Student: Which surface of the target, a bacterial acylphosphatase, does this nanobody cover?

The target is: MKVHWKITLLGKVQGVWFRKSTQHEARKLGLTGFVKNEKDGSVYIEVEGEEAAVSEFVAWCSHGPDLASVKNVSMTKSDLEGFNSFVIA

The starting binder is: QWQLVESGGGLVQAGGSLRLSCTASGFTGVPIAFGWYRQTAGNEREWVAWISAGGTAKYADSVKGRFTISRDNAKNTVYLQMNSLKPEDTAVYYCAAIAENRRTGKARMYWGQGTPVTVSS

In silico complex, binder last:
């Protein structure tokens, strides 16, 4: 069963290799979508794939890479988009 | 309304053990993930461990081999078993959860109020 989540991460999440680490983690889990930095200092992710794998990915997002400090995670479920890969936007 | 309540903190001698519990209430489903974090005065909150809905656990390097995270989905409870405690493990320990409201399709991270742990030498 596939799901799609729109995810916003707040905290010390930019300038800490978050986007590259996210791409790596998503690809390991067979997930598609994208990650980008937002002007307000947040990291925005759309992730799509099997529900179990997305759950693992979301758990990883709660801490991120070593230099990151994730203080908040907000997510909204959405319809499938049919992404083909996981990219840095 | 989603609430997290920690328990099990206290004073313990170095080399000792404590078991922290965190119970989630006001939610009718299984949280997507639970985590434990800790914070010392003047420092940023530090990640300790997380456990996914599927039961996959991960740990910060500083606690690997000493701490074990587990969950009881029927009770919406997550545990942190802390063994071989060291003075540097002294901190306020916070439970966190990412939980979905299935009526709205929204999920967010929730934090507990924290439980103090002091490890004396």
């Amino acid at each position: 069963m596939k799901v799609h989540w729109k995810i916003t991460l707040l905290g010390k999440v930019q300038g800490v290799w978050f986007r590259k680490s996210t791409q790596h983690e998503a690809r390991k889990l067979g997930l598609t979508g994208f990650v980008k930095n937002e002007k307000d200092g947040s990291v925005y992710i759309e992730v799509e794939g099997e529900e179990a794998a997305v759950s693992e990915f979301v758990a990883w997002c709660s801490h991120g890479p070593d230099l990151a400090s994730v203080k908040n995670v907000s997510m909204t479920k959405s319809d499938l988009e049919g992404f083909n890969s996981f990219v840095i936007a | 309304q989603w609430q997290l309540v920690e328990s099990g903190g206290g004073l313990v001698q170095a080399g000792g053990s404590l078991r922290l519990s965190c119970t989630a209430s006001g939610f009718t489903g299984v949280p997507i993930a639970f985590g434990w974090y800790r914070q010392t005065a003047g420092n940023e909150r530090e990640w300790v461990a997380w456990i996914s809905a599927g039961g996959t656990a991960k740990y910060a390097d500083s606690v690997k081999g000493r701490f074990t995270i587990s969950r009881d989905n029927a009770k919406n409870t997550v545990y942190l078993q802390m063994n071989s405690l060291k003075p540097e493990d002294t901190a306020v320990y916070y439970c966190a959860a990412i939980a979905e409201n299935r009526r709205t399709g929204k999920a967010r991270m929730y934090w507990g109020q924290g439980t103090p742990v002091t490890v004396s030498s």

Tutor: It covers a helix, the following loop and a neighbouring strand. CDR1 and CDR2 sit on the helix, while CDR3 pairs with the strand. Numbering runs sequentially along each chain. All structures and outcomes here are computed predictions, plausible but untested by measurement.

Student: Does the I98V mutation tend to improve or spoil binding?

Tutor: Neither, by prediction, so the start remains the reference, our best design so far. In CDR3, Ile98 rests against target Val58 and Val73; the shorter valine keeps only Val73.

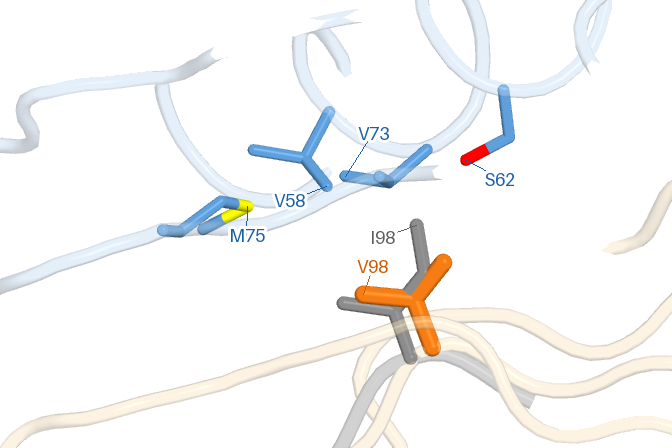
I98V near target Val58 and Val73, with the old side chain gray, the new one orange and target residues blue. Here and below, any dashes link polar atoms that lie close in one sampled model; the discussion ignores those that don't recur across predictions.

Student: Is predicted binding stronger or weaker with K106H?

Tutor: About equal, so the reference stands. The CDR3 lysine only grazes the target. Histidine lies against target Thr76 and hydrogen-bonds to it, without evident benefit.

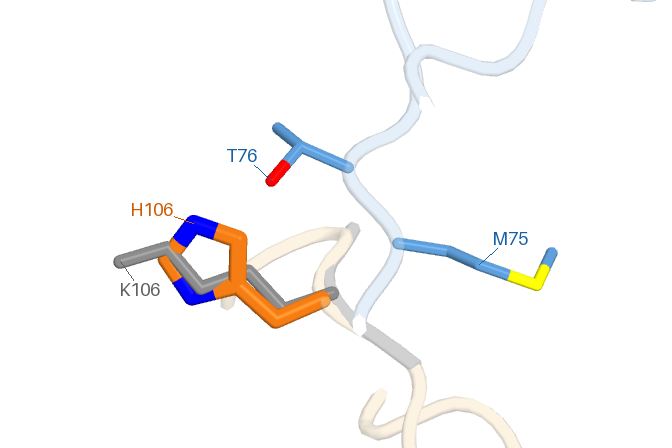
K106H beside target Met75 and Thr76.

Student: How would T56N change engagement with the target?

Tutor: Modelled engagement is much the same, and threonine stays. Either side chain at this CDR2 position hydrogen-bonds to target Glu56, which probably makes them interchangeable.

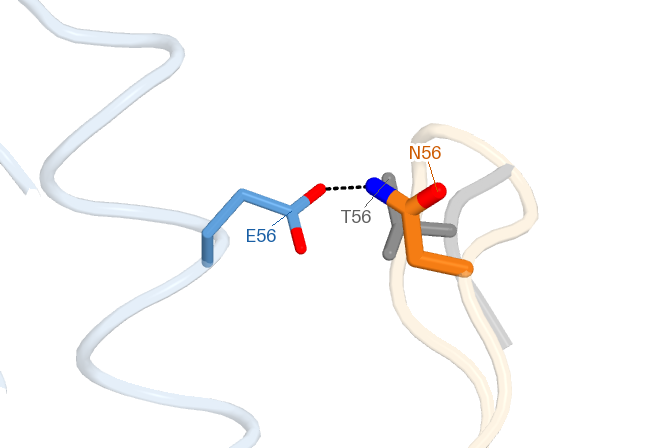
T56N beside target Glu56.

Student: With V30T, K58W, N101D and R108N together, should we expect improvement?

Tutor: Yes, improvement is expected, and this becomes the reference. In CDR2, Lys58 has no stable partner, whereas tryptophan covers Ala59, Trp60 and His63 on the target helix. Binder Trp50 meanwhile trades target Ala59 and Trp60 for Ser62. Binder positions 30 and 101 make no lasting contact, and 108 stays marginal. The new aromatic packing is a plausible cause, but this round cannot separate the four mutations.

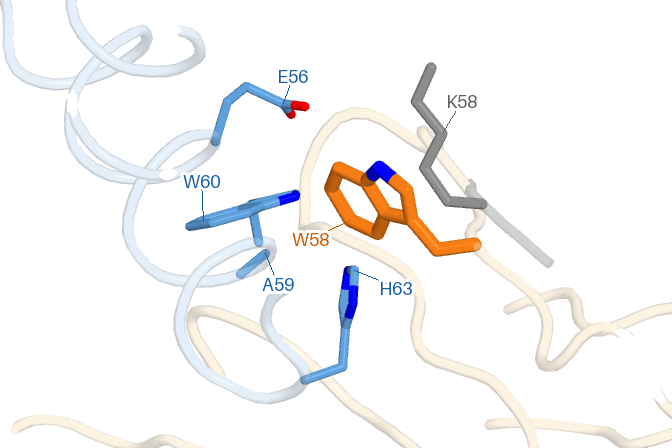
K58W against target Ala59, Trp60 and His63.

Student: Is S52W predicted to bind worse than the reference?

Tutor: Yes, far worse, so it is dropped. Ser52 in CDR2 hydrogen-bonds to target Glu56. With tryptophan, the binder cannot be placed reliably, so crowding against the helix is only a guess.

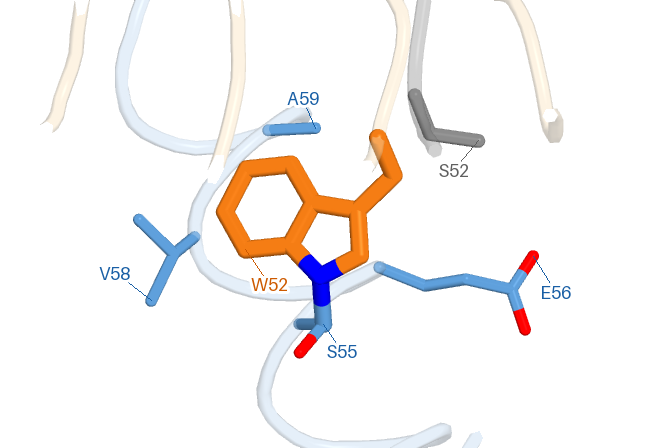
S52W near target Ser55, Glu56 and Ala59.

Student: Is M109Y expected to be a better binder than the reference?

Tutor: No, a poorer one is predicted, and methionine stays. Met109 in CDR3 pairs its backbone with that of target Val73. Tyrosine reaches target Ser62 and Lys71 but loses that hydrogen bond, suggesting that the ring disturbs the strand pairing.

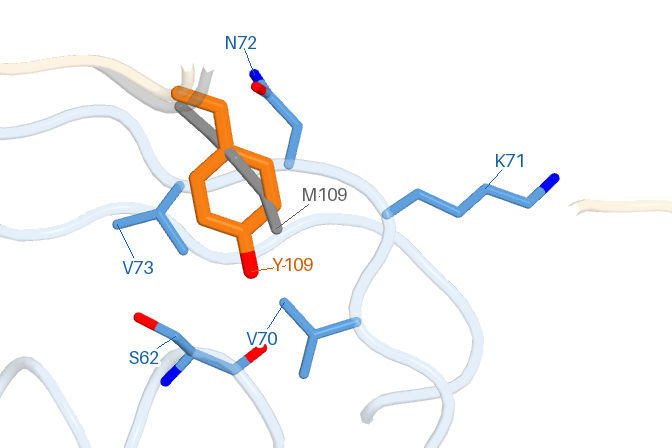
M109Y among target Ser62, Lys71, Asn72 and Val73.

Student: On the present reference, does I98V tend to improve or spoil binding?

Tutor: It improves predicted binding and is carried forward. Valine again keeps target Val73 and releases Val58. This time, binder Arg45 and Trp111 gain hydrogen bonds to target Ser69 and Lys71 respectively, and binder Met109 meets target Ser62. Perhaps the smaller side chain lets this version settle differently: a mutation's effect can depend on its background.

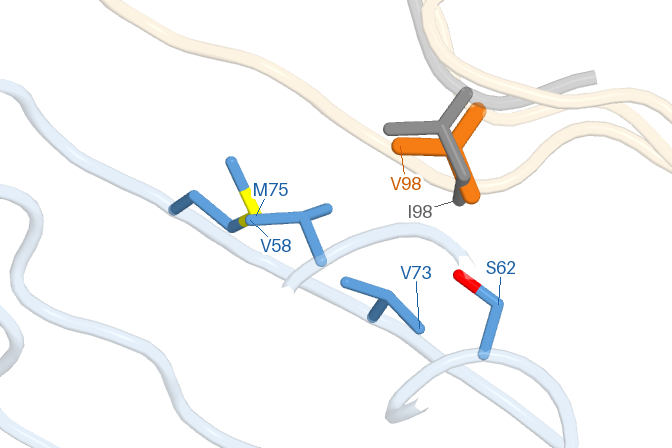
I98V near target Val58, Ser62 and Val73.

Student: Stronger or weaker with W58R, T104I, N108E and M109L?

Tutor: Weaker, as computed, so none is kept. Arg58 exchanges the helix packing for a salt bridge to target Glu25. In CDR3, Glu108 hydrogen-bonds to target Ser74, Leu109 preserves the backbone pairing but leaves target Ser62, and Ile104 finds no partner. The new polar contacts apparently cannot offset the losses, though no single mutation can be blamed.

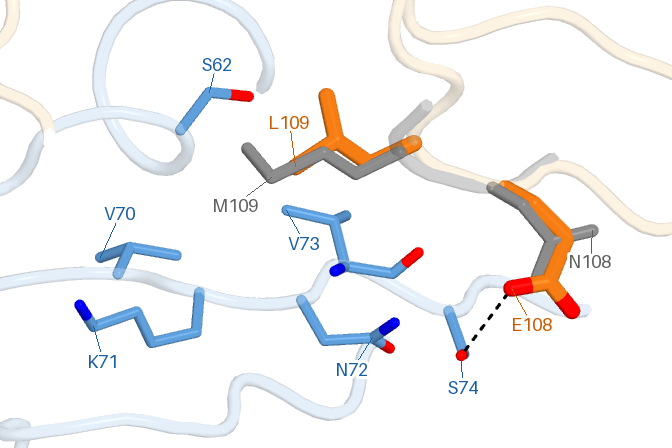
M109L and N108E along target Asn72, Val73 and Ser74.

Student: How would V98N change engagement?

Tutor: It greatly weakens modelled engagement, so valine stays. Asparagine gives up target Val73 for a hydrogen bond to Ser62. Burying an amide in this largely nonpolar spot probably costs more than that bond returns.

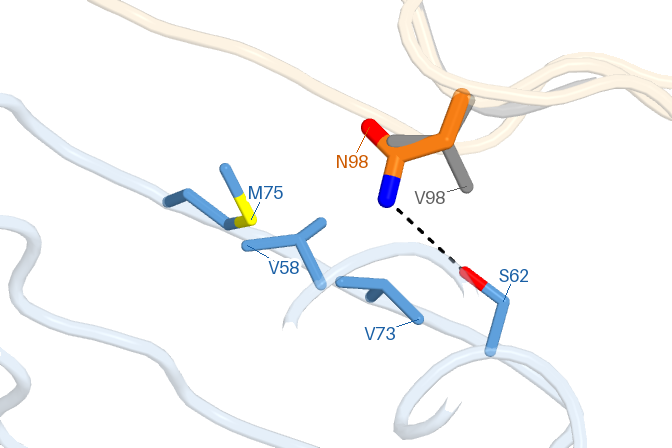
V98N near target Ser62 and Val73.

Student: If we introduce W50V, should we expect improvement?

Tutor: Yes, it is predicted to improve and becomes the reference. In CDR2, Trp50 touches target Ser62 and His63, while valine sits against Ala59 and His63. With binder Trp58 already on that patch, a compact neighbour may fit better than another large ring.

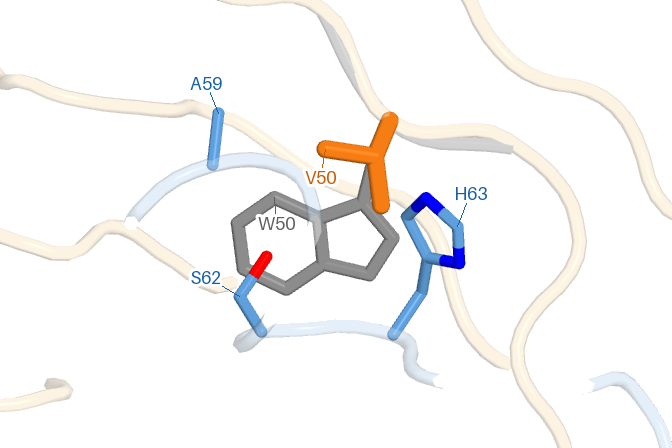
W50V facing target Ala59, Ser62 and His63.

Student: Is the variant with V50W, W58N, V98I and M109L predicted to bind worse?

Tutor: Yes, far worse, and it is discarded. Asn58 loses tryptophan's hold on the helix, Trp50 returns to target Ser62, Ile98 regains target Val58, and Leu109 keeps methionine's contacts. Hydrogen bonds from binder Arg45, Ser52 and Trp111 disappear. Undoing several earlier changes at once probably explains the decline.

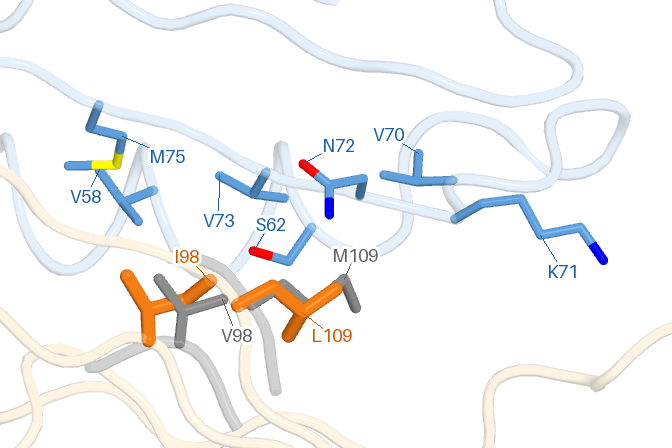
M109L and V98I near target Val58, Asn72 and Val73.

Student: Is E100K expected to bind better than the reference?

Tutor: No, they are predicted to be on par, and glutamate stays. Glu100 in CDR3 leans on target Trp5 and forms a salt bridge with Lys77. Lysine loses both, and binder Gly105 loses its backbone bond to that same Lys77. These contacts seem dispensable.

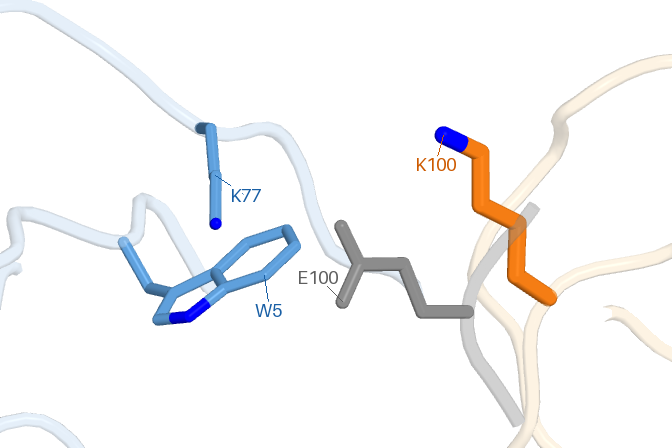
E100K near target Trp5 and Lys77.

Student: Does S52I tend to improve or spoil binding?

Tutor: It spoils predicted binding and is dropped. Isoleucine merely brushes the helix, and binder positions 52 and 56 both lose their hydrogen bonds to target Glu56. Together with S52W, this suggests a need for something small and polar.

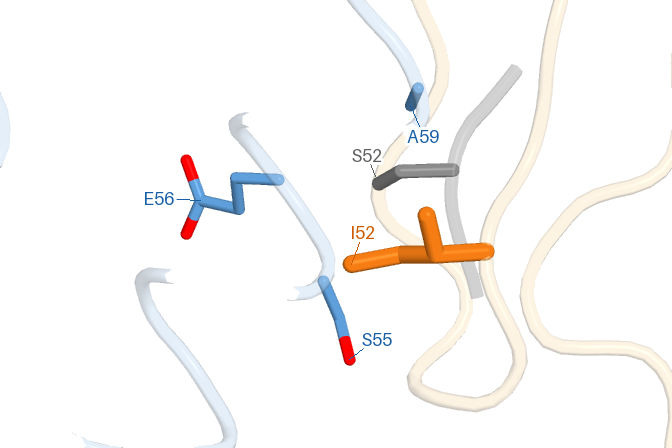
S52I near target Ser55, Glu56 and Ala59.

Student: Stronger or weaker with N108Y?

Tutor: Neither; computed binding is about equal, so asparagine stays. It skims target Val73 and Ser74, and tyrosine's firmer contact with Ser74 seems to add little.

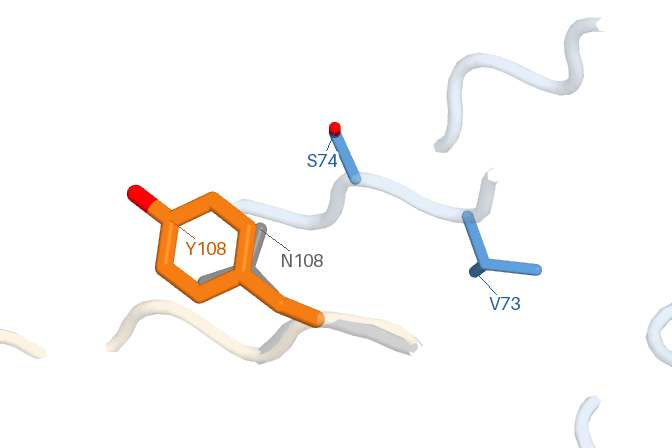
N108Y beside target Val73 and Ser74.

Student: How would G54R change engagement?

Tutor: Predicted engagement is essentially unchanged, as is the reference. Glycine and arginine alike hardly reach target Glu56 from this CDR2 position, so the added charge forms no salt bridge.

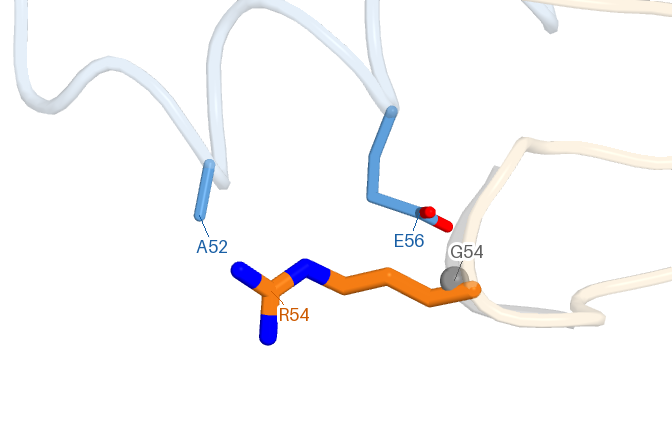
G54R near target Ala52 and Glu56.

Student: Should we expect improvement from F34M, V50W, A53R and W58R?

Tutor: No, expect a decline, so the reference holds. Arg58 keeps target Trp60 and pairs with Glu25, but lies near the target's positive Lys28. Trp50 adds contact with target Ser62, Arg53 grazes target Ser55, and position 34 in CDR1 stays unengaged. Binder Glu44 also loses its salt bridge to target Lys71. Losing the Trp58 ring may contribute, but it is not isolated.

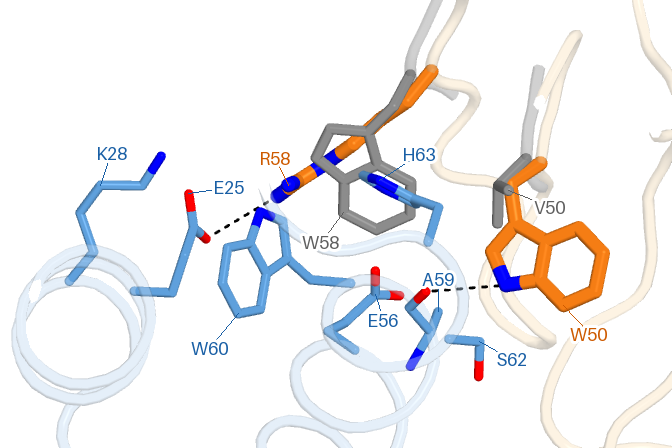
W58R and V50W near target Glu25, Lys28, Trp60 and His63.

Student: Is predicted binding worse with V50W, W58K, V98I and T104I?

Tutor: Yes, far worse, and none is kept. Lys58 and Ile104 have no steady partners, Ile98 regains target Val58, and binder Arg45 loses its bond to target Ser69. Trp50 takes over target Ala59, Trp60 and His63, so covering that patch is apparently not enough in this combination.

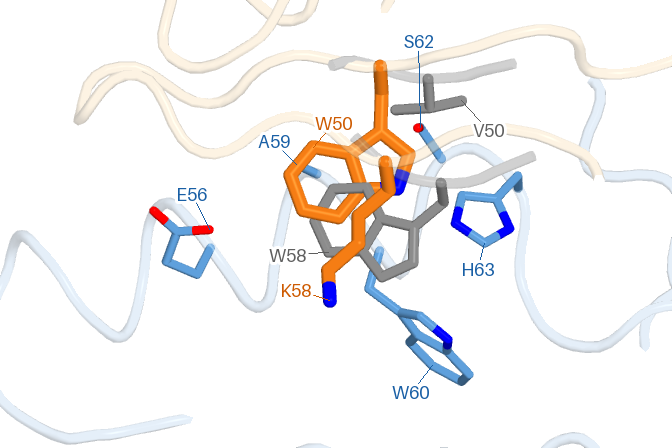
V50W and W58K near target Ala59, Trp60 and His63.

Student: Are F34M, W58R, N108D and M109T expected to make a better binder?

Tutor: No, a poorer one is predicted, and the set is dropped. Arg58 forms a salt bridge with target Glu56 and keeps His63, but leaves Ala59 and Trp60. Thr109 retains the backbone pairing without packing against target Val73. Asp108 hydrogen-bonds to target Ser74, and Met34 stays unengaged. Again, polar gains seem not to repay lost packing.

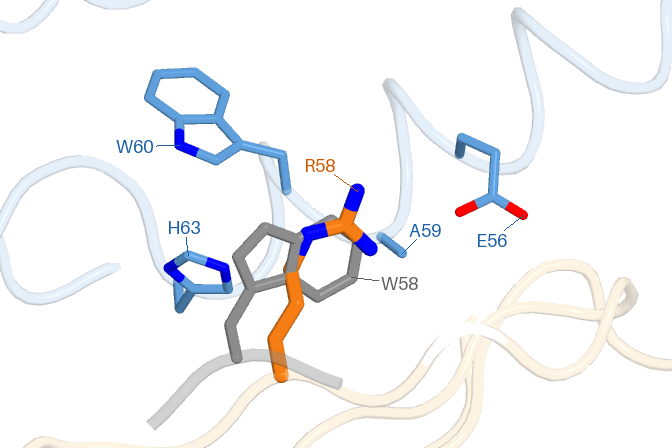
W58R near target Glu56, Ala59, Trp60 and His63.

Student: Which design is best overall?

Tutor: The reference established by W50V, predicted to bind far better than the start. It carries V30T, W50V, K58W, I98V, N101D and R108N.

Its sequence is: QWQLVESGGGLVQAGGSLRLSCTASGFTGTPIAFGWYRQTAGNEREWVAVISAGGTAWYADSVKGRFTISRDNAKNTVYLQMNSLKPEDTAVYYCAAVAEDRRTGKANMYWGQGTPVTVSS

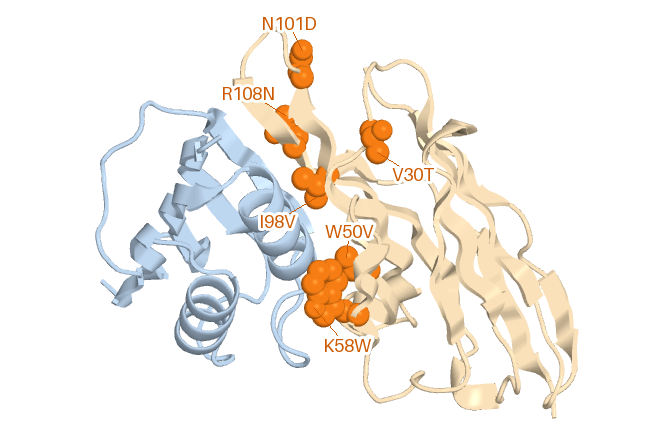
The final complex, with the target pale blue, the binder pale orange and side chains that differ from the start as orange spheres.

Student: What does this target want from a binder?

Tutor: On the helix, the predictions favor Trp58 over target Ala59, Trp60 and His63, with a compact Val50 beside it. Every set replacing Trp58 fares worse, although none changes it alone. They also favor small, polar Ser52, joining Thr56 in hydrogen bonds to target Glu56.

Along the strand, they favor small, nonpolar Val98 and flexible Met109 against target Val73, with the backbones of binder Ala107 and Met109 paired to target Met75 and Val73. Framework Arg45 and Trp111 add hydrogen bonds nearby. Binder positions 54, 100, 106 and 108 tolerate the single mutations tried.

The predictions argue against bulk at binder position 52, a polar amide at 98, a ring that disrupts pairing at 109, and trading nonpolar packing for salt bridges.